# Nanobody substitutions against a putative Sporocytophaga lipoprotein

Target sequence: MACSKPEKKELSISDFETKIKSDMDYYSMVETFGKPSKDIGRGIHIYVYELKDSTKMLVGFTDKVLYAKQINRKEEIVKDLLVGN

Starting nanobody, numbered sequentially like the target: QVQLQESGGGLVQAGGSLRLSCAASGRTISTYIAGWFRQAPGKEREFVAAVNPSGSRTYNADSVKGRFTISRDNAKNTVSLQMNSLKPEDTAVYYCAAFGSTTSVKADPEYWGQGTQVTVSS

The two are predicted to dock like this:
């Protein structure tokens, strides 16, 4: 019998708009949004979350959240949640 | 394409101060988050400080809070790190970095400098 992983959290842009903060550490981020689907960063972490509308949330991260950007399938930024922070 | 070059590193006694500078060339980084990172021998690179594009908000690692101040001058296309009350544990190679513009992730990779050595003697 294969052990199945828990279903990933289904996330919307609204979940990030209301909950993402620049002072979140990794454990707070995972508690809030679940584990990211991957990390595409080379120097800092860039955590990827798949969203319900087939866009992605990119979360730039060091020891805390630096930025959070929603991108479309062309990798254009369609929303930047922490502008000015 | 952006090139980043750090300067201002050196040898300093504990309790002393240094100011690091990062000059960007190729194009402006005024729309980028800019930051400083450091790596001591045998350790992973760690975050030190970052500044948003306008310079109005800064972020510091807990280990340097109250001692280090990041700033930027977009007219000169530079980023600086004022390092006060230096400790031997601040000894590391310090790297300047710039992270993606606000227009397209694909067109704006991360940029990194070559690093400058800071050595704090006790």
């Amino acid at each position: 019998m294969a052990c199945s992983k828990p279903e990933k959290k289904e996330l919307s842009i609204s979940d990030f708009e209301t909950k993402i903060k620049s002072d979140m550490d990794y454990y707070s981020m995972v508690e809030t949004f679940g584990k990211p689907s991957k990390d595409i960063g080379r120097g800092i972490h860039i955590y990827v979350y798949e969203l319900k509308d087939s866009t992605k949330m990119l979360v730039g991260f060091t020891d805390k959240v630096l930025y959070a950007k929603q991108i479309n399938r062309k990798e254009e930024i369609v929303k930047d949640l922490l502008v000015g922070n | 394409q952006v090139q980043l070059q750090e300067s201002g590193g050196g040898l300093v006694q504990a309790g002393g101060s240094l100011r690091l500078s990062c000059a960007a060339s190729g194009r402006t980084i005024s729309t980028y988050i800019a930051g400083w990172f450091r790596q001591a021998p045998g350790k992973e690179r760690e975050f030190v400080a970052a500044v948003n594009p306008s310079g109005s908000r800064t972020y510091n690692a807990d280990s340097v809070k109250g001692r280090f101040t990041i700033s930027r001058d977009n007219a000169k296309n530079t980023v600086s790190l004022q390092m006060n009350s230096l400790k031997p544990e601040d000894t590391a190679v310090y790297y300047c970095a710039a992270f993606g513009s606000t227009t397209s992730v694909k067109a704006d990779p991360e940029y990194w400098g070559q690093g400058t050595q800071v050595t704090v003697s006790s």

All structures and outcomes here are model predictions, not experimental results.

## Round 1: N52Y and V105Y

N52 in CDR2 grazes target G84 and N85, while V105 in CDR3 makes a backbone hydrogen bond with target E75. Is the variant a gain or a loss?

Result: a predicted gain, and the new baseline. Y52 packs against target L66 and hydrogen-bonds to its backbone, whereas Y105 only brushes E75, E76 and I77. Tyrosine's reach at 52 may help, but neither substitution is isolated.

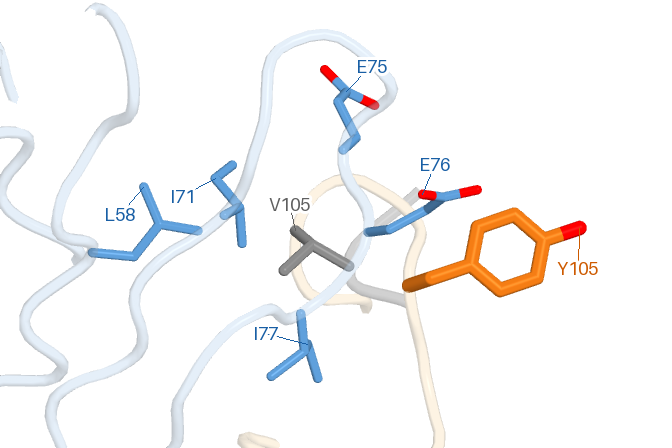
V105Y near target E75, E76 and I77, with the old side chain gray, the new one orange and target residues blue. Only one of the repeated predictions is pictured each time, with dashes for its possible hydrogen bonds; the text follows the consensus of the predictions, so the two can differ.

## Round 2: G100M and A107Y

In CDR3, G100 makes a backbone hydrogen bond to target K69, and A107 has no stable contact. Would the variant bind better or worse?

Result: predicted to bind worse, so the baseline stays. M100 packs against target Y67 and K69, and Y107 against I46. The added packing may not repay the lost bond and glycine flexibility.

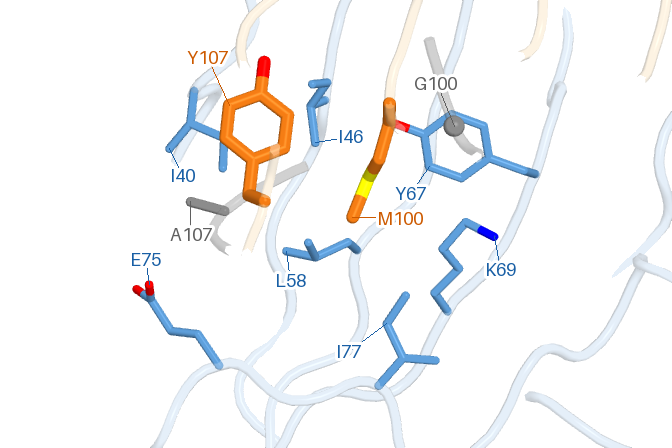
G100M and A107Y near target I46, Y67 and K69.

## Round 3: T103V

T103 in CDR3 makes no lasting target contact. How does binding change?

Result: predicted binding improves, and V103 joins the baseline. Valine only skims target E76 and I77. Binder P53 gains packing on target V83, while binder G100 loses its bond to K69. Swapping a hydroxyl for a methyl may subtly reposition the loop.

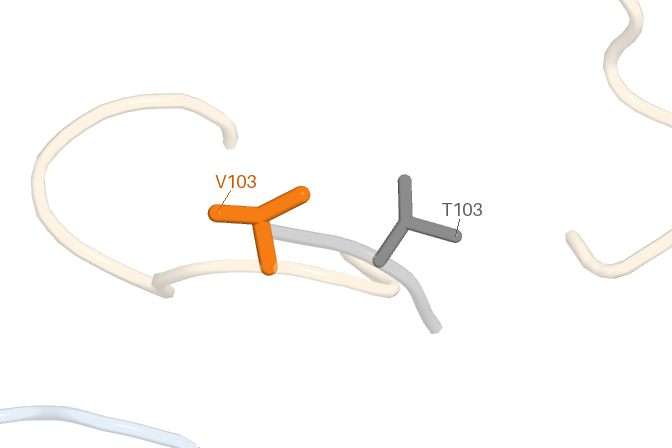
T103V, with no target residue near enough to draw.

## Round 4: S54T, S104G and K106R

S54 in CDR2 grazes target N85. In CDR3, S104 brushes target E75 and K106 packs against it. Gain or loss?

Result: a large predicted loss, so nothing is kept. The variant has no reliable modelled placement, leaving contacts unable to explain the outcome.

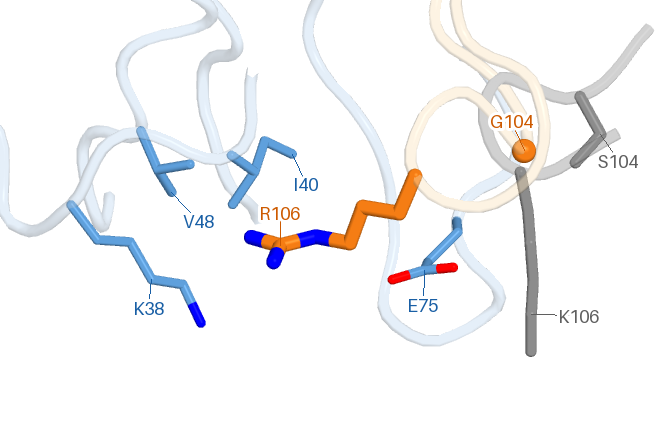
K106R and S104G laid onto the earlier design's pose, near target K38, I40 and E75.

## Round 5: Y105G, D108L and E110F

In CDR3, Y105 now packs against target I46 and L58 and shares a backbone bond with E75. D108 has no stable contact, and E110 skims target R42, G43, I44 and I46. Better or worse than the baseline?

Result: predicted to be far worse, and discarded. No dependable pose emerges. Losing the tyrosine ring is a plausible cause, as is replacing two charges with greasy side chains.

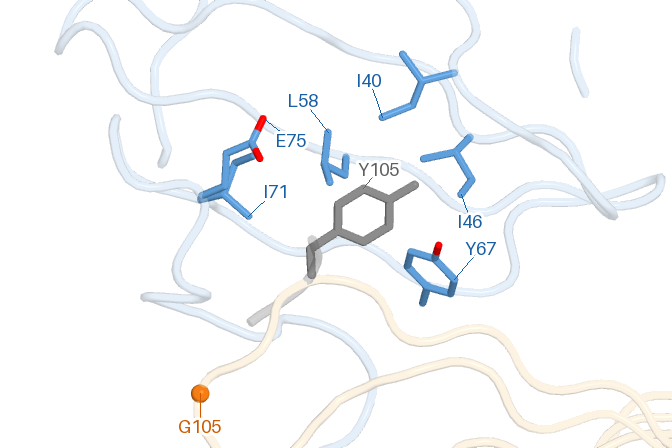
Y105G laid onto the earlier design's pose, near target I46, L58 and E75.

## Round 6: Y52N, Y105F and K106R

Y52 bonds to the backbone of target L66 and packs against L82 and V83. Y105 and K106 both engage target E75. What happens to binding?

Result: predicted binding is severely impaired, and the baseline stands. The pose shifts: N52 only grazes target G84 and N85, and R106 only K74 and E75. F105 packs against target L58 and I77 without the E75 bond. Losing both loops' anchoring bonds probably contributes.

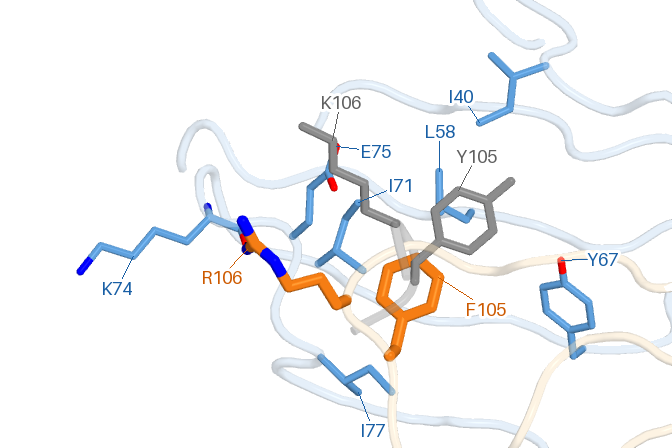
Y105F and K106R near target L58, K74, E75 and I77.

## Round 7: Y59K and E110Q

Y59 in CDR2 lightly touches target T62, D63, K64 and L66, and E110 skims the R42 loop. Is this pair a gain or a loss?

Result: a predicted loss, so neither is kept. K59 grazes target S22 and L66, and Q110 packs against I44. Removing a negative charge near target R42 might outweigh that packing.

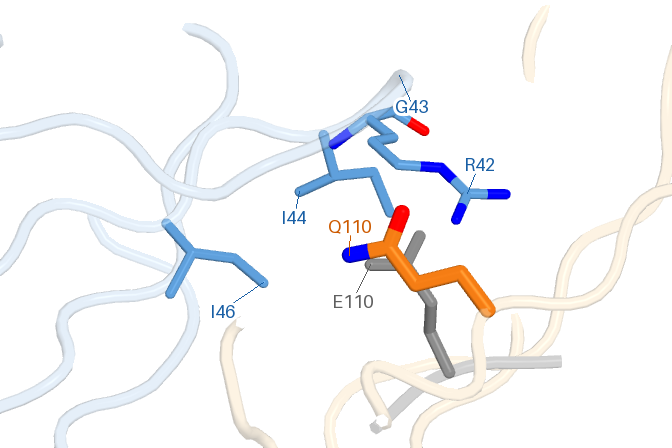
E110Q near target R42, G43, I44 and I46.

## Round 8: E110Q

E110, loosely touching the target's R42 loop, now changes alone. Would binding be better or worse?

Result: worse in the prediction, so E110 stays. Q110 finds no stable contact, and binder F37, K106 and W112 lose packing on target T62, E75 and G43, respectively. Binder D62 also nears the like-charged target D63. In this setting, glutamine seems to unsettle the wider interface.

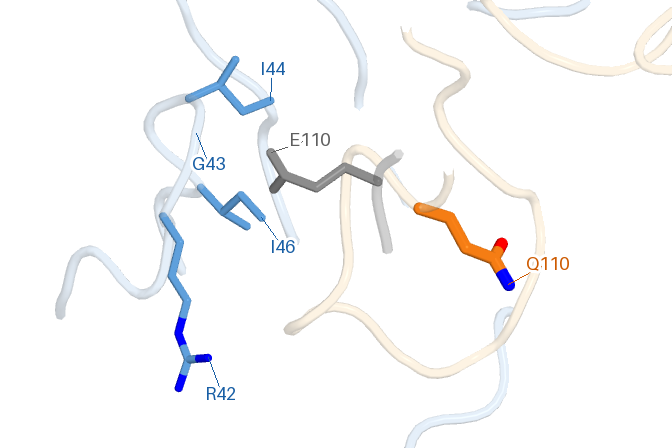
E110Q alone, near target R42, G43, I44 and I46.

## Round 9: I33F

I33 in CDR1 packs against target L66 and V83. How does binding respond?

Result: predicted binding is impaired, and I33 stays. F33 packs against target L66 and Y67, but binder P53 and K106 lose their packing on V83 and E75. The larger ring may displace neighbouring loops in this baseline.

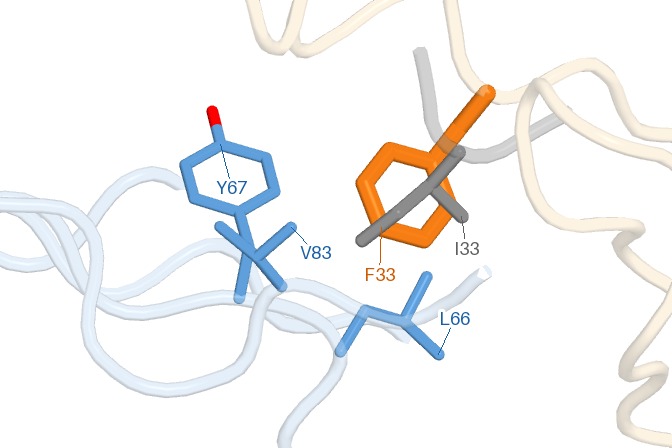
I33F near target L66, Y67 and V83.

## Round 10: S54P

S54 in CDR2 lightly touches target N85. Is proline a gain or a loss?

Result: a predicted loss, leaving the baseline unchanged. P54 has no stable contact, and binder P53 leaves target V83. Consecutive prolines may constrain the loop unfavorably.

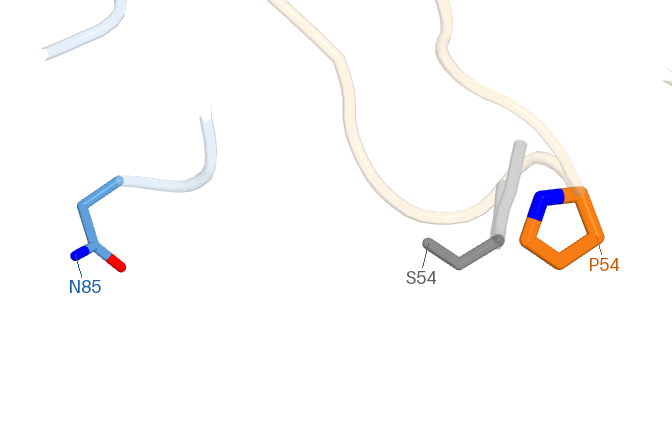
S54P near target N85.

## Round 11: Y52L, S101G and P109Q

Y52 engages target L66, L82 and V83. In CDR3, S101 grazes target K69 and I77, and P109 grazes R42. Better or worse?

Result: predicted to be much worse, and dropped. L52 packs against target N85 instead, G101 makes a backbone bond to K69, and Q109 has no stable contact. Leucine lacks the hydroxyl that can bond to L66, a possible cause.

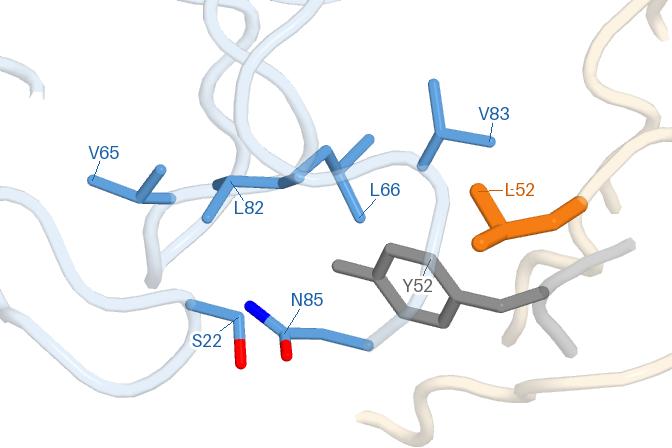
Y52L near target L66, L82, V83 and N85.

## Round 12: I33F, Y59K and S104D

I33 packs against target L66 and V83, Y59 skims the T62 loop and L66, and S104 brushes E75. What is the effect on binding?

Result: predicted binding improves, and all three enter the baseline. F33 packs against target L66 and Y67, K59 hydrogen-bonds to S22, including its backbone, and D104 has no stable contact. Binder F47 gains packing on target D63. Since I33F loses alone, the benefit appears to depend on its companions.

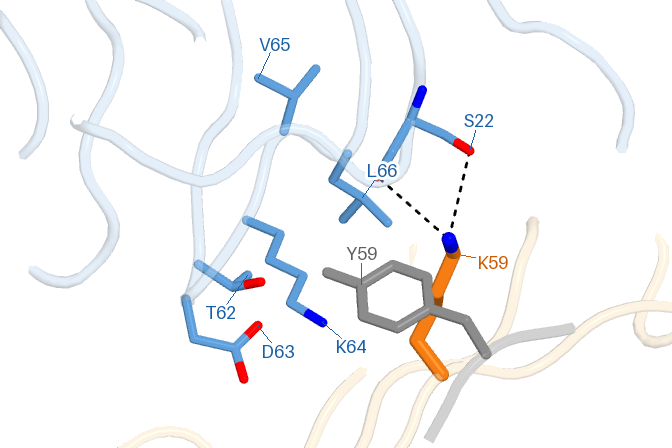
Y59K near target S22, D63 and L66.

## Round 13: D104S, P109K and E110Q

D104 and P109 lack stable contacts. E110 now packs against target G41 and R42 and bonds to the backbone of R42, G43 and I44. Gain or loss?

Result: a large predicted gain, and the new baseline. S104 packs against target E76 and bonds to the I77 backbone, while binder Y105 gains bonds to E75 and E76. Q110 keeps the R42 and I44 bonds and adds I44 packing; K109 has no stable contact. Removing a negative charge near target E75 and E76 may help, though no substitution is isolated.

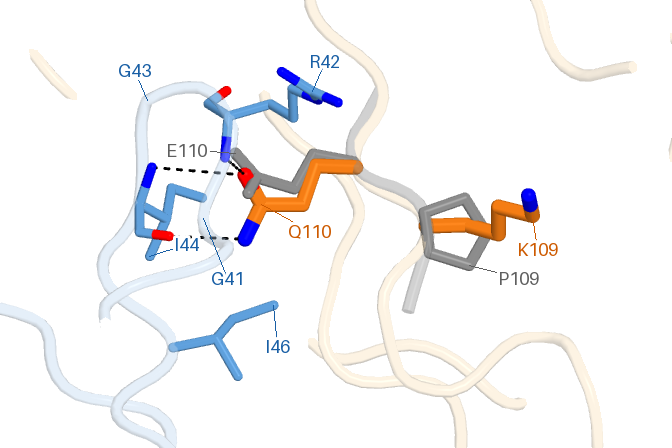
E110Q and P109K near target G41, R42, G43 and I44.

## Round 14: F33V and Y105H

F33 packs against target L66 and Y67, and Y105 packs and bonds with E75 and E76. Would the variant bind better or worse?

Result: far worse in the prediction, so both aromatics stay. V33 has no stable contact, and H105 holds target E75 but loses E76. The smaller side chains probably lack the necessary reach.

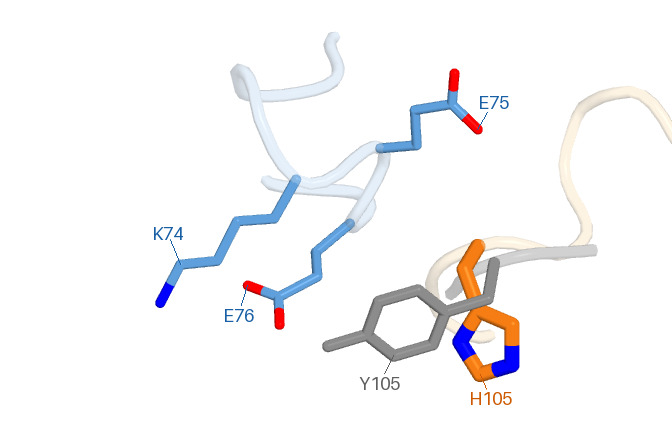
Y105H near target K74, E75 and E76.

## Round 15: A97D, T102H and S104L

In CDR3, A97 grazes target I44, T102 grazes K69, I77 and D80, and S104 engages E76 and I77. How does binding fare?

Result: predicted binding is badly impaired, and the baseline holds. H102 packs against target I77 and bonds to D80, but L104 loses contact and binder Y105 loses both bonds. D97 still grazes target I44. A charge beside that hydrophobic residue, or the missing serine hydroxyl, could be costly.

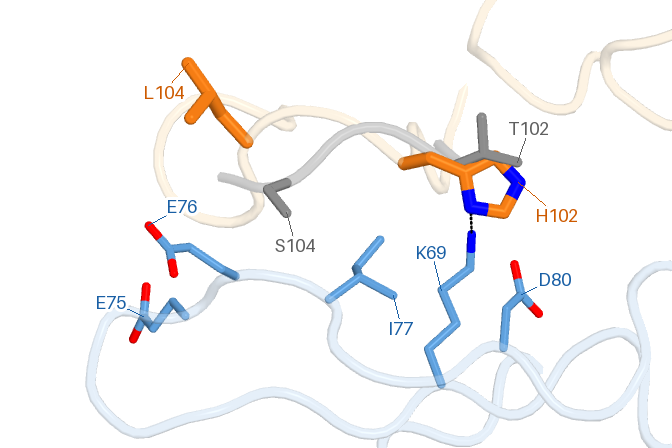
T102H and S104L near target E76, I77 and D80.

## Round 16: S54T, S104T and D108G

S54 now bonds to the backbone of target N85, S104 bonds to that of I77, and D108 skims I40 and I46. Gain or loss?

Result: a large predicted loss, so none is kept. T54 packs against target N85 without bonding, T104 only brushes I77, and G108 grazes I46. Binder Y105 loses its E76 contacts and E75 packing. Threonine's extra methyl may disrupt geometry that suits serine.

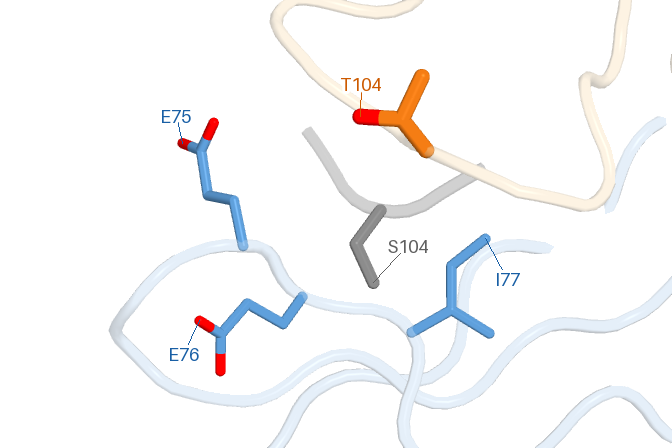
S104T near target E75, E76 and I77.

## What this target wants

The best design comes from round 13 and carries I33F, N52Y, Y59K, T103V, V105Y, P109K and E110Q. It is predicted to bind far better than the start, with a confidently modelled interface.

Final sequence: QVQLQESGGGLVQAGGSLRLSCAASGRTISTYFAGWFRQAPGKEREFVAAVYPSGSRTKNADSVKGRFTISRDNAKNTVSLQMNSLKPEDTAVYYCAAFGSTVSYKADKQYWGQGTQVTVSS

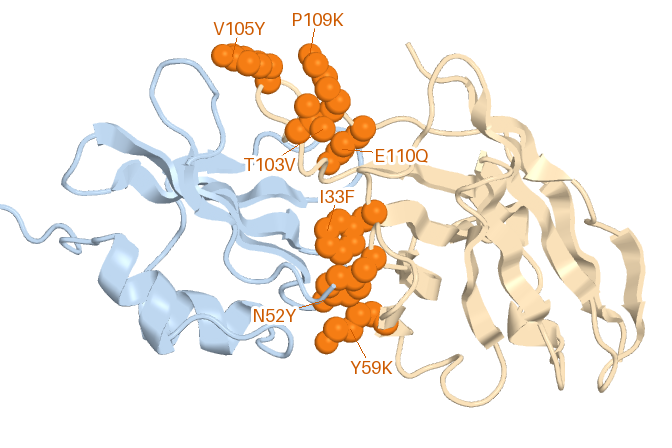
The final complex, with the target pale blue, the binder pale orange and side chains that differ from the start as orange spheres.

The predictions favor aromatic cover for the target's hydrophobic residues: binder F33, Y52 and F99 around L66, and F37, F99 and W112 against I44. Binder F47 adds packing on target T62 and D63.

They also favor polar groups that meet exposed target backbone: small serines at binder 54 and 104 for N85 and I77, and glutamine at 110 for R42 and I44. Binder Y105 holds target E75 and E76, supported by A107 on I77, while binder R57 bonds to target S22.

The predictions argue against proline at binder 54 and, less directly because other substitutions came along, against shrinking either tyrosine or enlarging S104 in the final design. Avoid assuming that a substitution transfers between designs: I33F and E110Q each lose alone, yet both belong to the best one.